Biochemist: The target is an SCP2 domain-containing protein: MGQATEQFFAALPRRAPAVLRGPTDGTLQIDLTTGNRTEHWYVELAPGSAQVSREQRPAEATFTVGADLFEELADGRESALAAVFRNEATLSGNVLLFLLFRRFFPDPPGTRDPREVAREVVREQAGRSE

The starting nanobody is: QLQLVESGGGLVQAGGSMRLSCAASGSVANYLVGWHRQAPGKQRELVAAIVLEYPLYDDSVKGRFTISRDNTKNTVYLQMNSLKVEDTAVYYCARSQRKGWWDWAYWGQGTQVTVSS

Predicted structure:
Amino acid sequence: MGQATEQFFAALPRRAPAVLRGPTDGTLQIDLTTGNRTEHWYVELAPGSAQVSREQRPAEATFTVGADLFEELADGRESALAAVFRNEATLSGNVLLFLLFRRFFPDPPGTRDPREVAREVVREQAGRSE
Amino acid sequence: QLQLVESGGGLVQAGGSMRLSCAASGSVANYLVGWHRQAPGKQRELVAAIVLEYPLYDDSVKGRFTISRDNTKNTVYLQMNSLKVEDTAVYYCARSQRKGWWDWAYWGQGTQVTVSS
Repeated sequence: MGQATEQFFAALPRRAPAVLRGPTDGTLQIDLTTGNRTEHWYVELAPGSAQVSREQRPAEATFTVGADLFEELADGRESALAAVFRNEATLSGNVLLFLLFRRFFPDPPGTRDPREVAREVVREQAGRSE
Repeated sequence: QLQLVESGGGLVQAGGSMRLSCAASGSVANYLVGWHRQAPGKQRELVAAIVLEYPLYDDSVKGRFTISRDNTKNTVYLQMNSLKVEDTAVYYCARSQRKGWWDWAYWGQGTQVTVSS
């Protein structure tokens, strides 16, 4: 596991009050693959709160990606959404939780539209009515 | 079962424009909807998607393609401008099974788009 990856997960609880400003809560499983091994990270999101554990648990959304690529995401050298579009990462389940979680990644130049991100957060706060 | 029927494909010269339509037999509101394409000899790839009213695009088409939907007509659109030969592919409309979820449960039959130089 890379240094940027460890720092990314360790910082989530401290960064959560600034990043998670809406009412949305939920659970994500982040699976990092290296060859035939998988490292599991379980993330519980709530308003102003992100709690992280190393468990594999059922979650509302699952994001699976190679450990080396995740290191690049954590460093801001790659985009998580672009990786999903290119089939380099797999997303399943509640997409709004993933889009909210993306706010913790540093933004690489030219890969995210700030207006699009802002609209996604607003929709997440409103879009649990189904 | 939900049915998706694409239309609007055909032959167009490079630099031209084309609009694809996807008529759904049921609701598209608040679902993940998207356009995928498959060029000869290549894997199918996601081109554009709408997630709860926010359009998302692959980098190769951003600024040239626009995805939209009309919830009252249960129709999804892909406006393609500044077309390039590399945009030649069969284009497929798809929708998720559940609102707000990332999955591609329902697929259309596809429509051919051919861009000539």

Structural biologist: Every structure and binding effect here is computed, not measured.

Biochemist: Numbering each chain sequentially, take the binder substitution W102I: keep or toss, binding-wise?

Structural biologist: Toss; predicted binding worsens sharply. In CDR3, W102 lies against the target's V84, L91 and V95 and forms a backbone hydrogen bond with its G93. The mutant cannot be placed reliably, but isoleucine is probably too small to cover that hydrophobic patch.

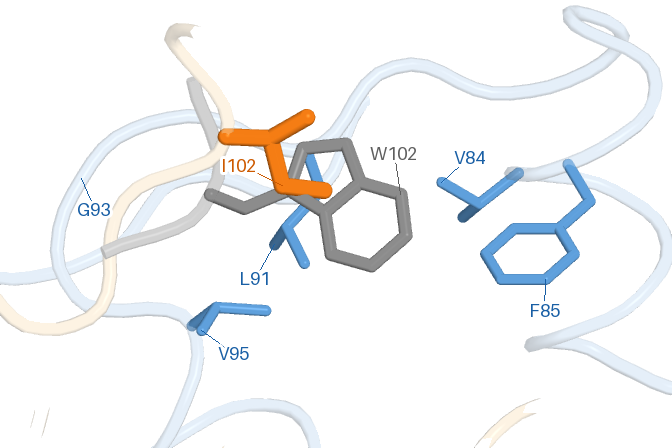
W102I, with the old side chain gray, the new one orange, and target residues V84, F85, L91, G93 and V95 blue. Dashes in these pictures mark polar contacts in a single prediction; the text goes by what most predictions agree on, which may be fewer bonds.

Biochemist: Is the mutant with W101L and W102S a weaker or stronger partner for the target?

Structural biologist: Much weaker, by prediction. Binder W101 originally rests on target G93 and N94, and no dependable arrangement emerges once both tryptophans go. Losing the W102 ring may be explanation enough, though the two effects aren't separated.

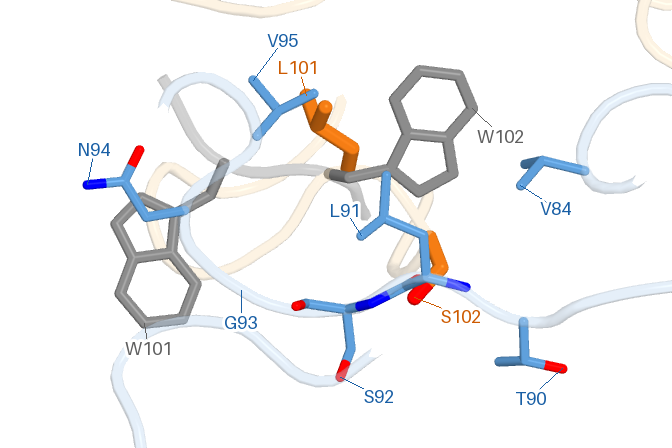
W101L and W102S, laid onto the template's pose, near target V84, L91, G93, N94 and V95.

Biochemist: Could W101N cost the binder some of its grip?

Structural biologist: No, the modelled grip tightens greatly, and this becomes the template. Asparagine still touches target G93 but leaves N94. Meanwhile, in CDR2, V51 shifts from target V95 to L96, and Y54 gains target L96 and L99. Removing the bulky ring may let the neighbouring loop settle onto those leucines.

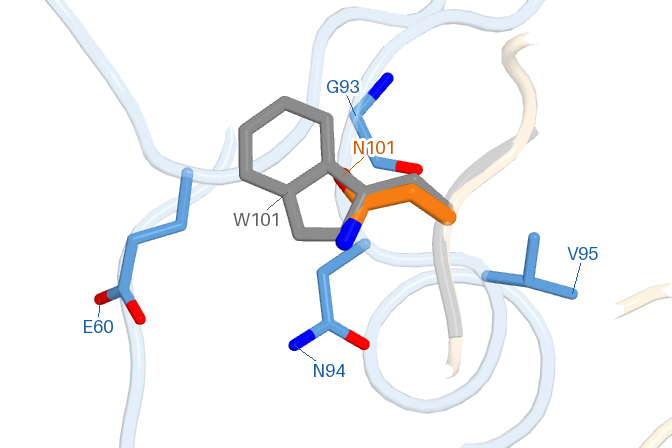
W101N beside target G93, N94 and V95.

Biochemist: L32F with G100F: keep or toss?

Structural biologist: Toss; computed binding is far worse. In CDR1, L32 only grazes target V95, while binder G100 bonds to V95 backbone to backbone. Two added rings might crowd that spot, but without a trustworthy structure I can't blame either one.

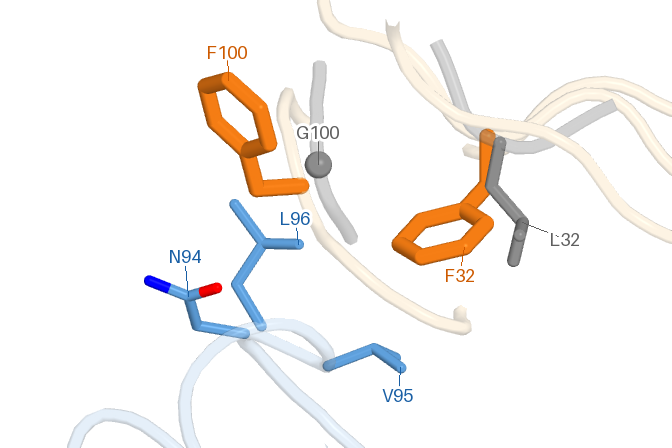
L32F and G100F near target N94, V95 and L96.

Biochemist: Does L56V make a weaker or stronger partner?

Structural biologist: A far weaker one, the prediction says. In CDR2, L56 spans the target's L81, F85 and L99. The mutant's placement is uncertain, but valine, being shorter, may fit those hydrophobic helix residues less snugly.

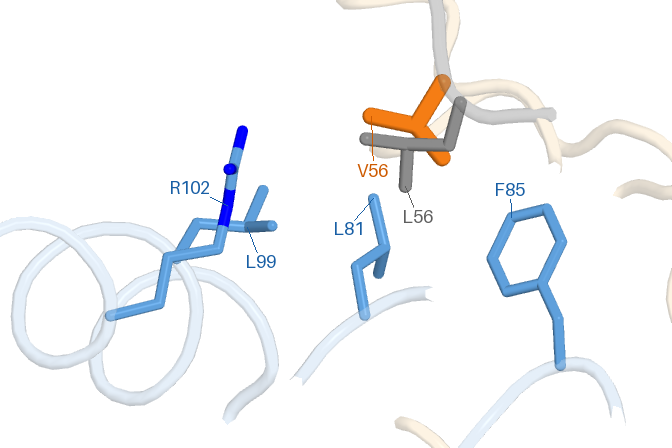
L56V with target L81, F85, L99 and R102.

Biochemist: Could G100I loosen the binder's hold?

Structural biologist: No, the predicted hold tightens, so I100 joins N101 in the template. The backbone hydrogen bond to target V95 survives, and the new side chain reaches target L96. It plausibly buries nonpolar surface that glycine leaves uncovered.

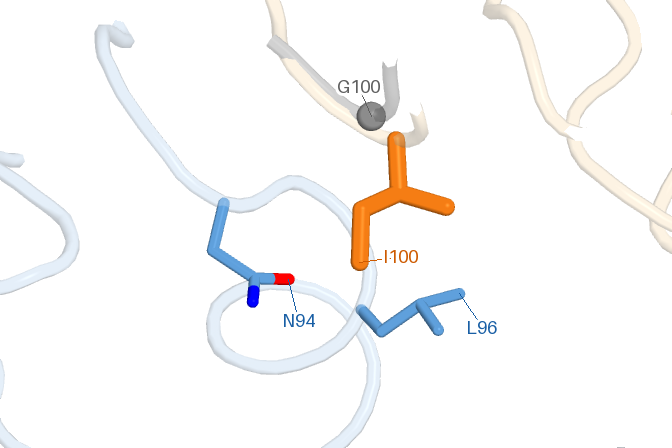
G100I next to target N94 and L96.

Biochemist: Keep or toss L32A?

Structural biologist: Toss; expected binding falls steeply. Leucine's light touch on target V95 disappears, and binder W102 loses its backbone bond to target G93. I infer that L32 helps hold CDR3 in position, so it matters more than its own contact suggests.

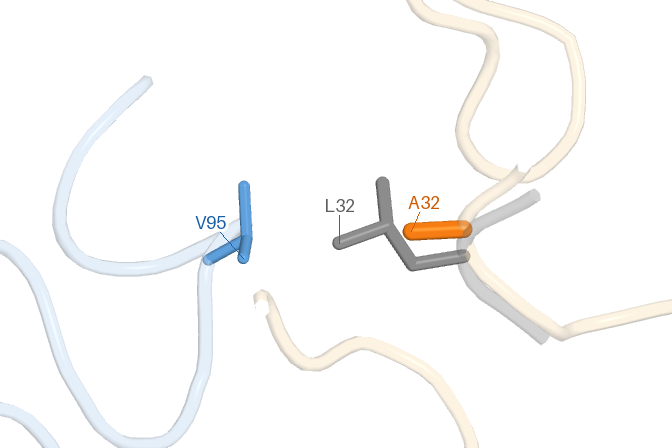
L32A and target V95.

Biochemist: With Y54G and W102F together, is the binder a weaker or stronger partner?

Structural biologist: Weaker, as modelled. In the template, Y54 touches target L99 and E120 and hydrogen-bonds to the E120 backbone; glycine loses all that. F102 preserves the tryptophan's contacts. Binder L46 also gains a backbone bond to target F85, and binder D58 a salt bridge to target R86, apparently without compensating. Either the missing tyrosine or the smaller ring could be responsible.

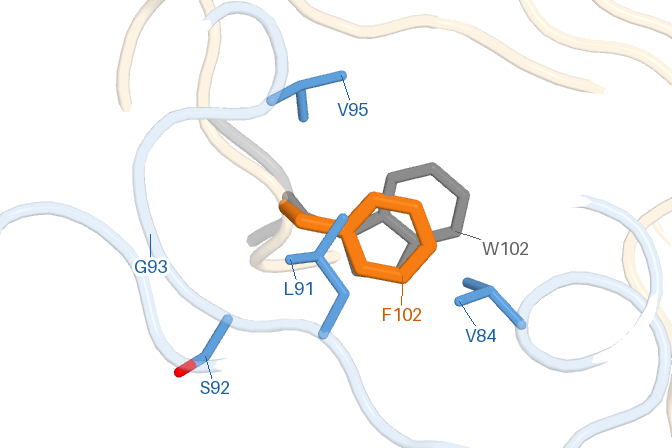
W102F among target V84, L91, G93 and V95.

Biochemist: Might L52I cost some grip?

Structural biologist: No, the computed grip stays about as before, and the template retains leucine. Both isomers touch target L96. Only leucine reaches target R123, so that contact seems to count for little.

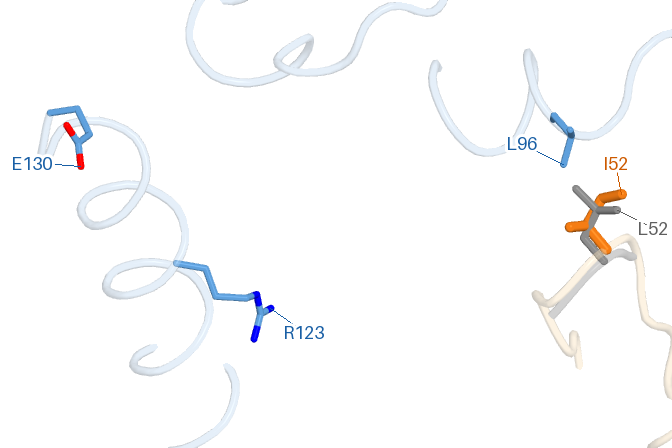
L52I with target L96, R123 and E130.

Biochemist: P55L plus I100Y: keep or toss?

Structural biologist: Keep; predicted binding improves, and both enter the template. Neither residue at binder position 55 steadily touches the target. Y100, like isoleucine, bonds to the target's V95 backbone and leans on its L96. Binder V51 regains target V95, while binder L56 loses target L99. Tyrosine may cover L96 better, or replacing proline may relax CDR2; the pair doesn't tell us which.

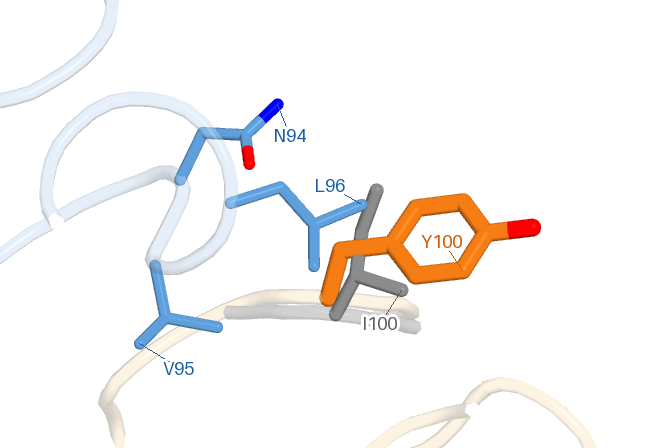
I100Y beside target N94, V95 and L96.

Biochemist: On this template, is the L56V mutant a weaker or stronger partner?

Structural biologist: Again it is predicted to be far weaker. Valine still touches target L81 and F85, and binder N101 even adds a hydrogen bond to the target's N94 backbone. The contacts don't explain the drop, though looser packing by the shorter side chain remains plausible.

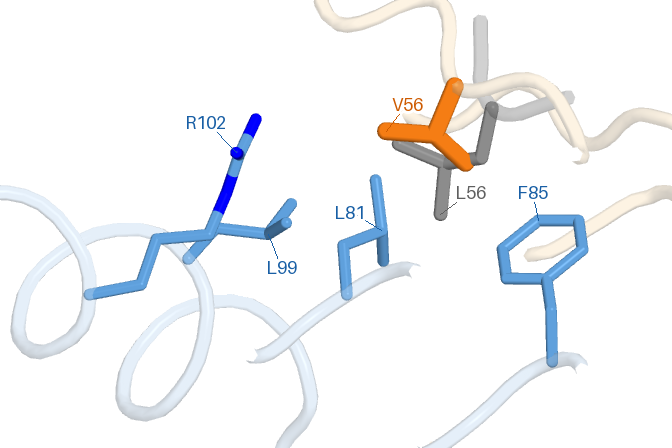
L56V near target L81, F85, L99 and R102.

Biochemist: Could L52K with L56E cost the binder some grip?

Structural biologist: Yes, the modelled grip loosens. K52 maintains the contact with target L96, and E56 stays against target L81 and F85 while adding a salt bridge to the target's R102. Putting charges beside hydrophobic surface probably costs more than that bridge returns, although each substitution's share is unknown.

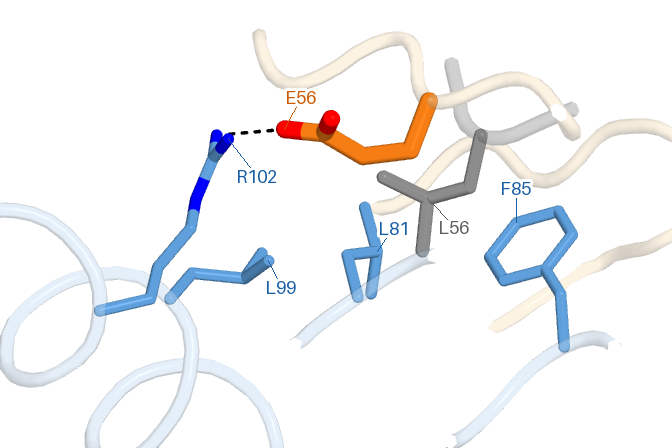
L56E among target L81, F85, L99 and R102.

Biochemist: And W102T, keep or toss?

Structural biologist: Toss; computed binding worsens. Threonine still touches target L91 and V95 and hydrogen-bonds to the L91 backbone, and binder L56 recovers target L99. However, the contact with target V84 and the bond to G93 vanish. Once more, a small side chain seems unable to span the patch.

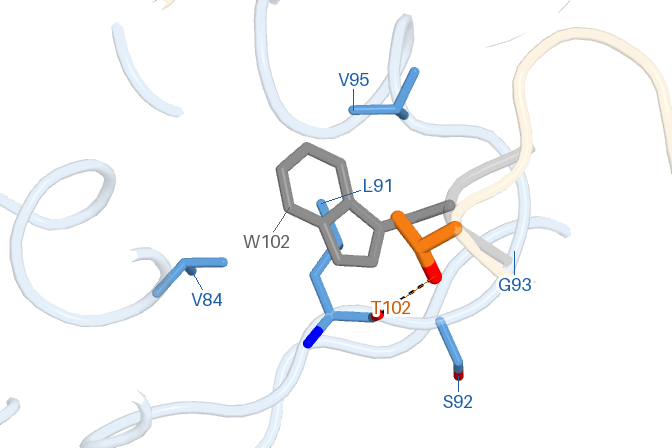
W102T with target V84, L91, G93 and V95.

Biochemist: Do Y100N and N101V together give a weaker or stronger partner?

Structural biologist: Weaker, according to the prediction. N100 retains the bond to target V95 and the contact with L96, V101 still meets target G93, and binder L56 picks up target L99. Nothing in those contacts accounts for the decline or singles out one substitution.

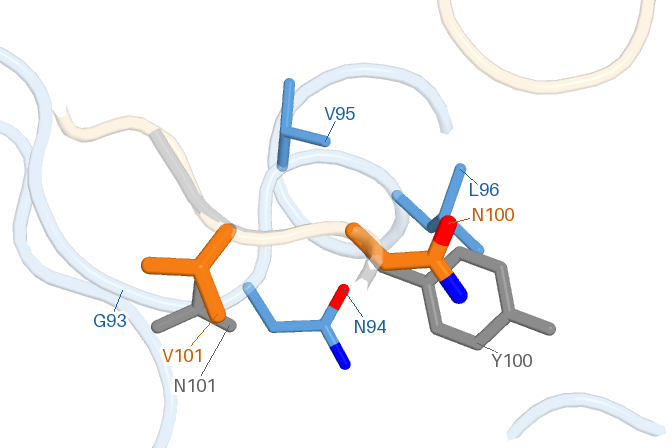
Y100N and N101V alongside target G93, N94, V95 and L96.

Biochemist: Could L55T weaken the hold?

Structural biologist: No, the expected hold is much the same, and L55 stays. Neither side chain makes lasting contact with the target, which may explain the tolerance. Binder L56 reaches target L99 again, without evident benefit.

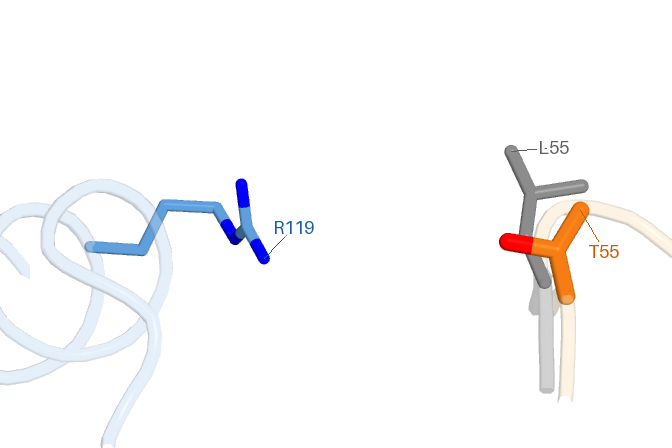
L55T and target R119.

Biochemist: Y100K: keep or toss?

Structural biologist: Either. Predicted binding is essentially unaffected, so the template keeps tyrosine. Lysine preserves the backbone bond to target V95 and rests on L96, presumably through its hydrocarbon stem, while binder L56 regains target L99. An aromatic ring appears unnecessary here.

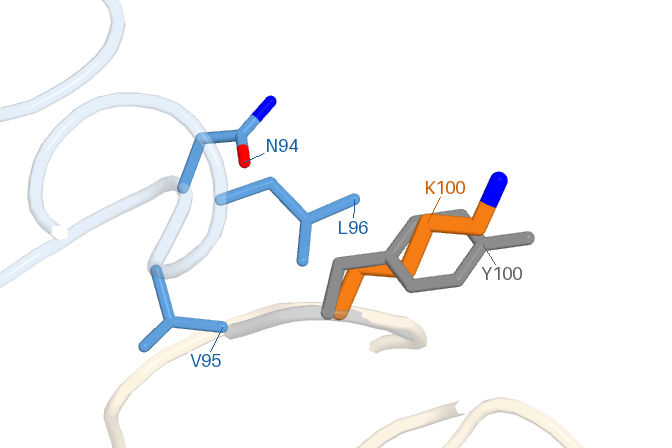
Y100K next to target N94, V95 and L96.

Biochemist: Which design comes out best overall?

Structural biologist: The one carrying P55L, G100Y and W101N, which is predicted to bind far better than the start and has a confidently modelled interface: QLQLVESGGGLVQAGGSMRLSCAASGSVANYLVGWHRQAPGKQRELVAAIVLEYLLYDDSVKGRFTISRDNTKNTVYLQMNSLKVEDTAVYYCARSQRKYNWDWAYWGQGTQVTVSS

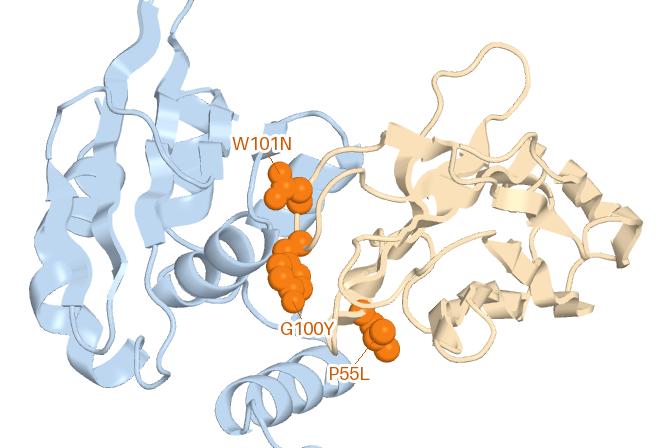
The whole final complex, with the target pale blue, the binder pale orange, and the side chains from P55L, G100Y and W101N as orange spheres.

Biochemist: So what does this target want from a binder?

Structural biologist: The predictions favor hydrophobic coverage of its L81, V84, F85, L91, V95, L96 and L99, secured by backbone hydrogen bonds to its G93 and V95.

In the binder's CDR3, that means a large aromatic at 102, with tryptophan the best supported, and asparagine rather than tryptophan at 101. Position 100 does well with enough hydrocarbon to lie against target L96, as isoleucine, tyrosine and lysine offer.

In CDR2, the predictions favor leucine at 56, against target L81 and F85, with binder L46 and D58 also touching F85. Binder V51, L52 and Y54 cover the area around target L96. Position 52 accepts isoleucine too, and 55 takes leucine or threonine. In CDR1, leucine is favored at 32, probably as a support for CDR3.

They argue against small side chains at 102 and against shortening L32 or L56. Less certainly, because the evidence comes from paired substitutions, they also discourage enlarging L32, stripping Y54 of its side chain, or placing charges at 52 and 56.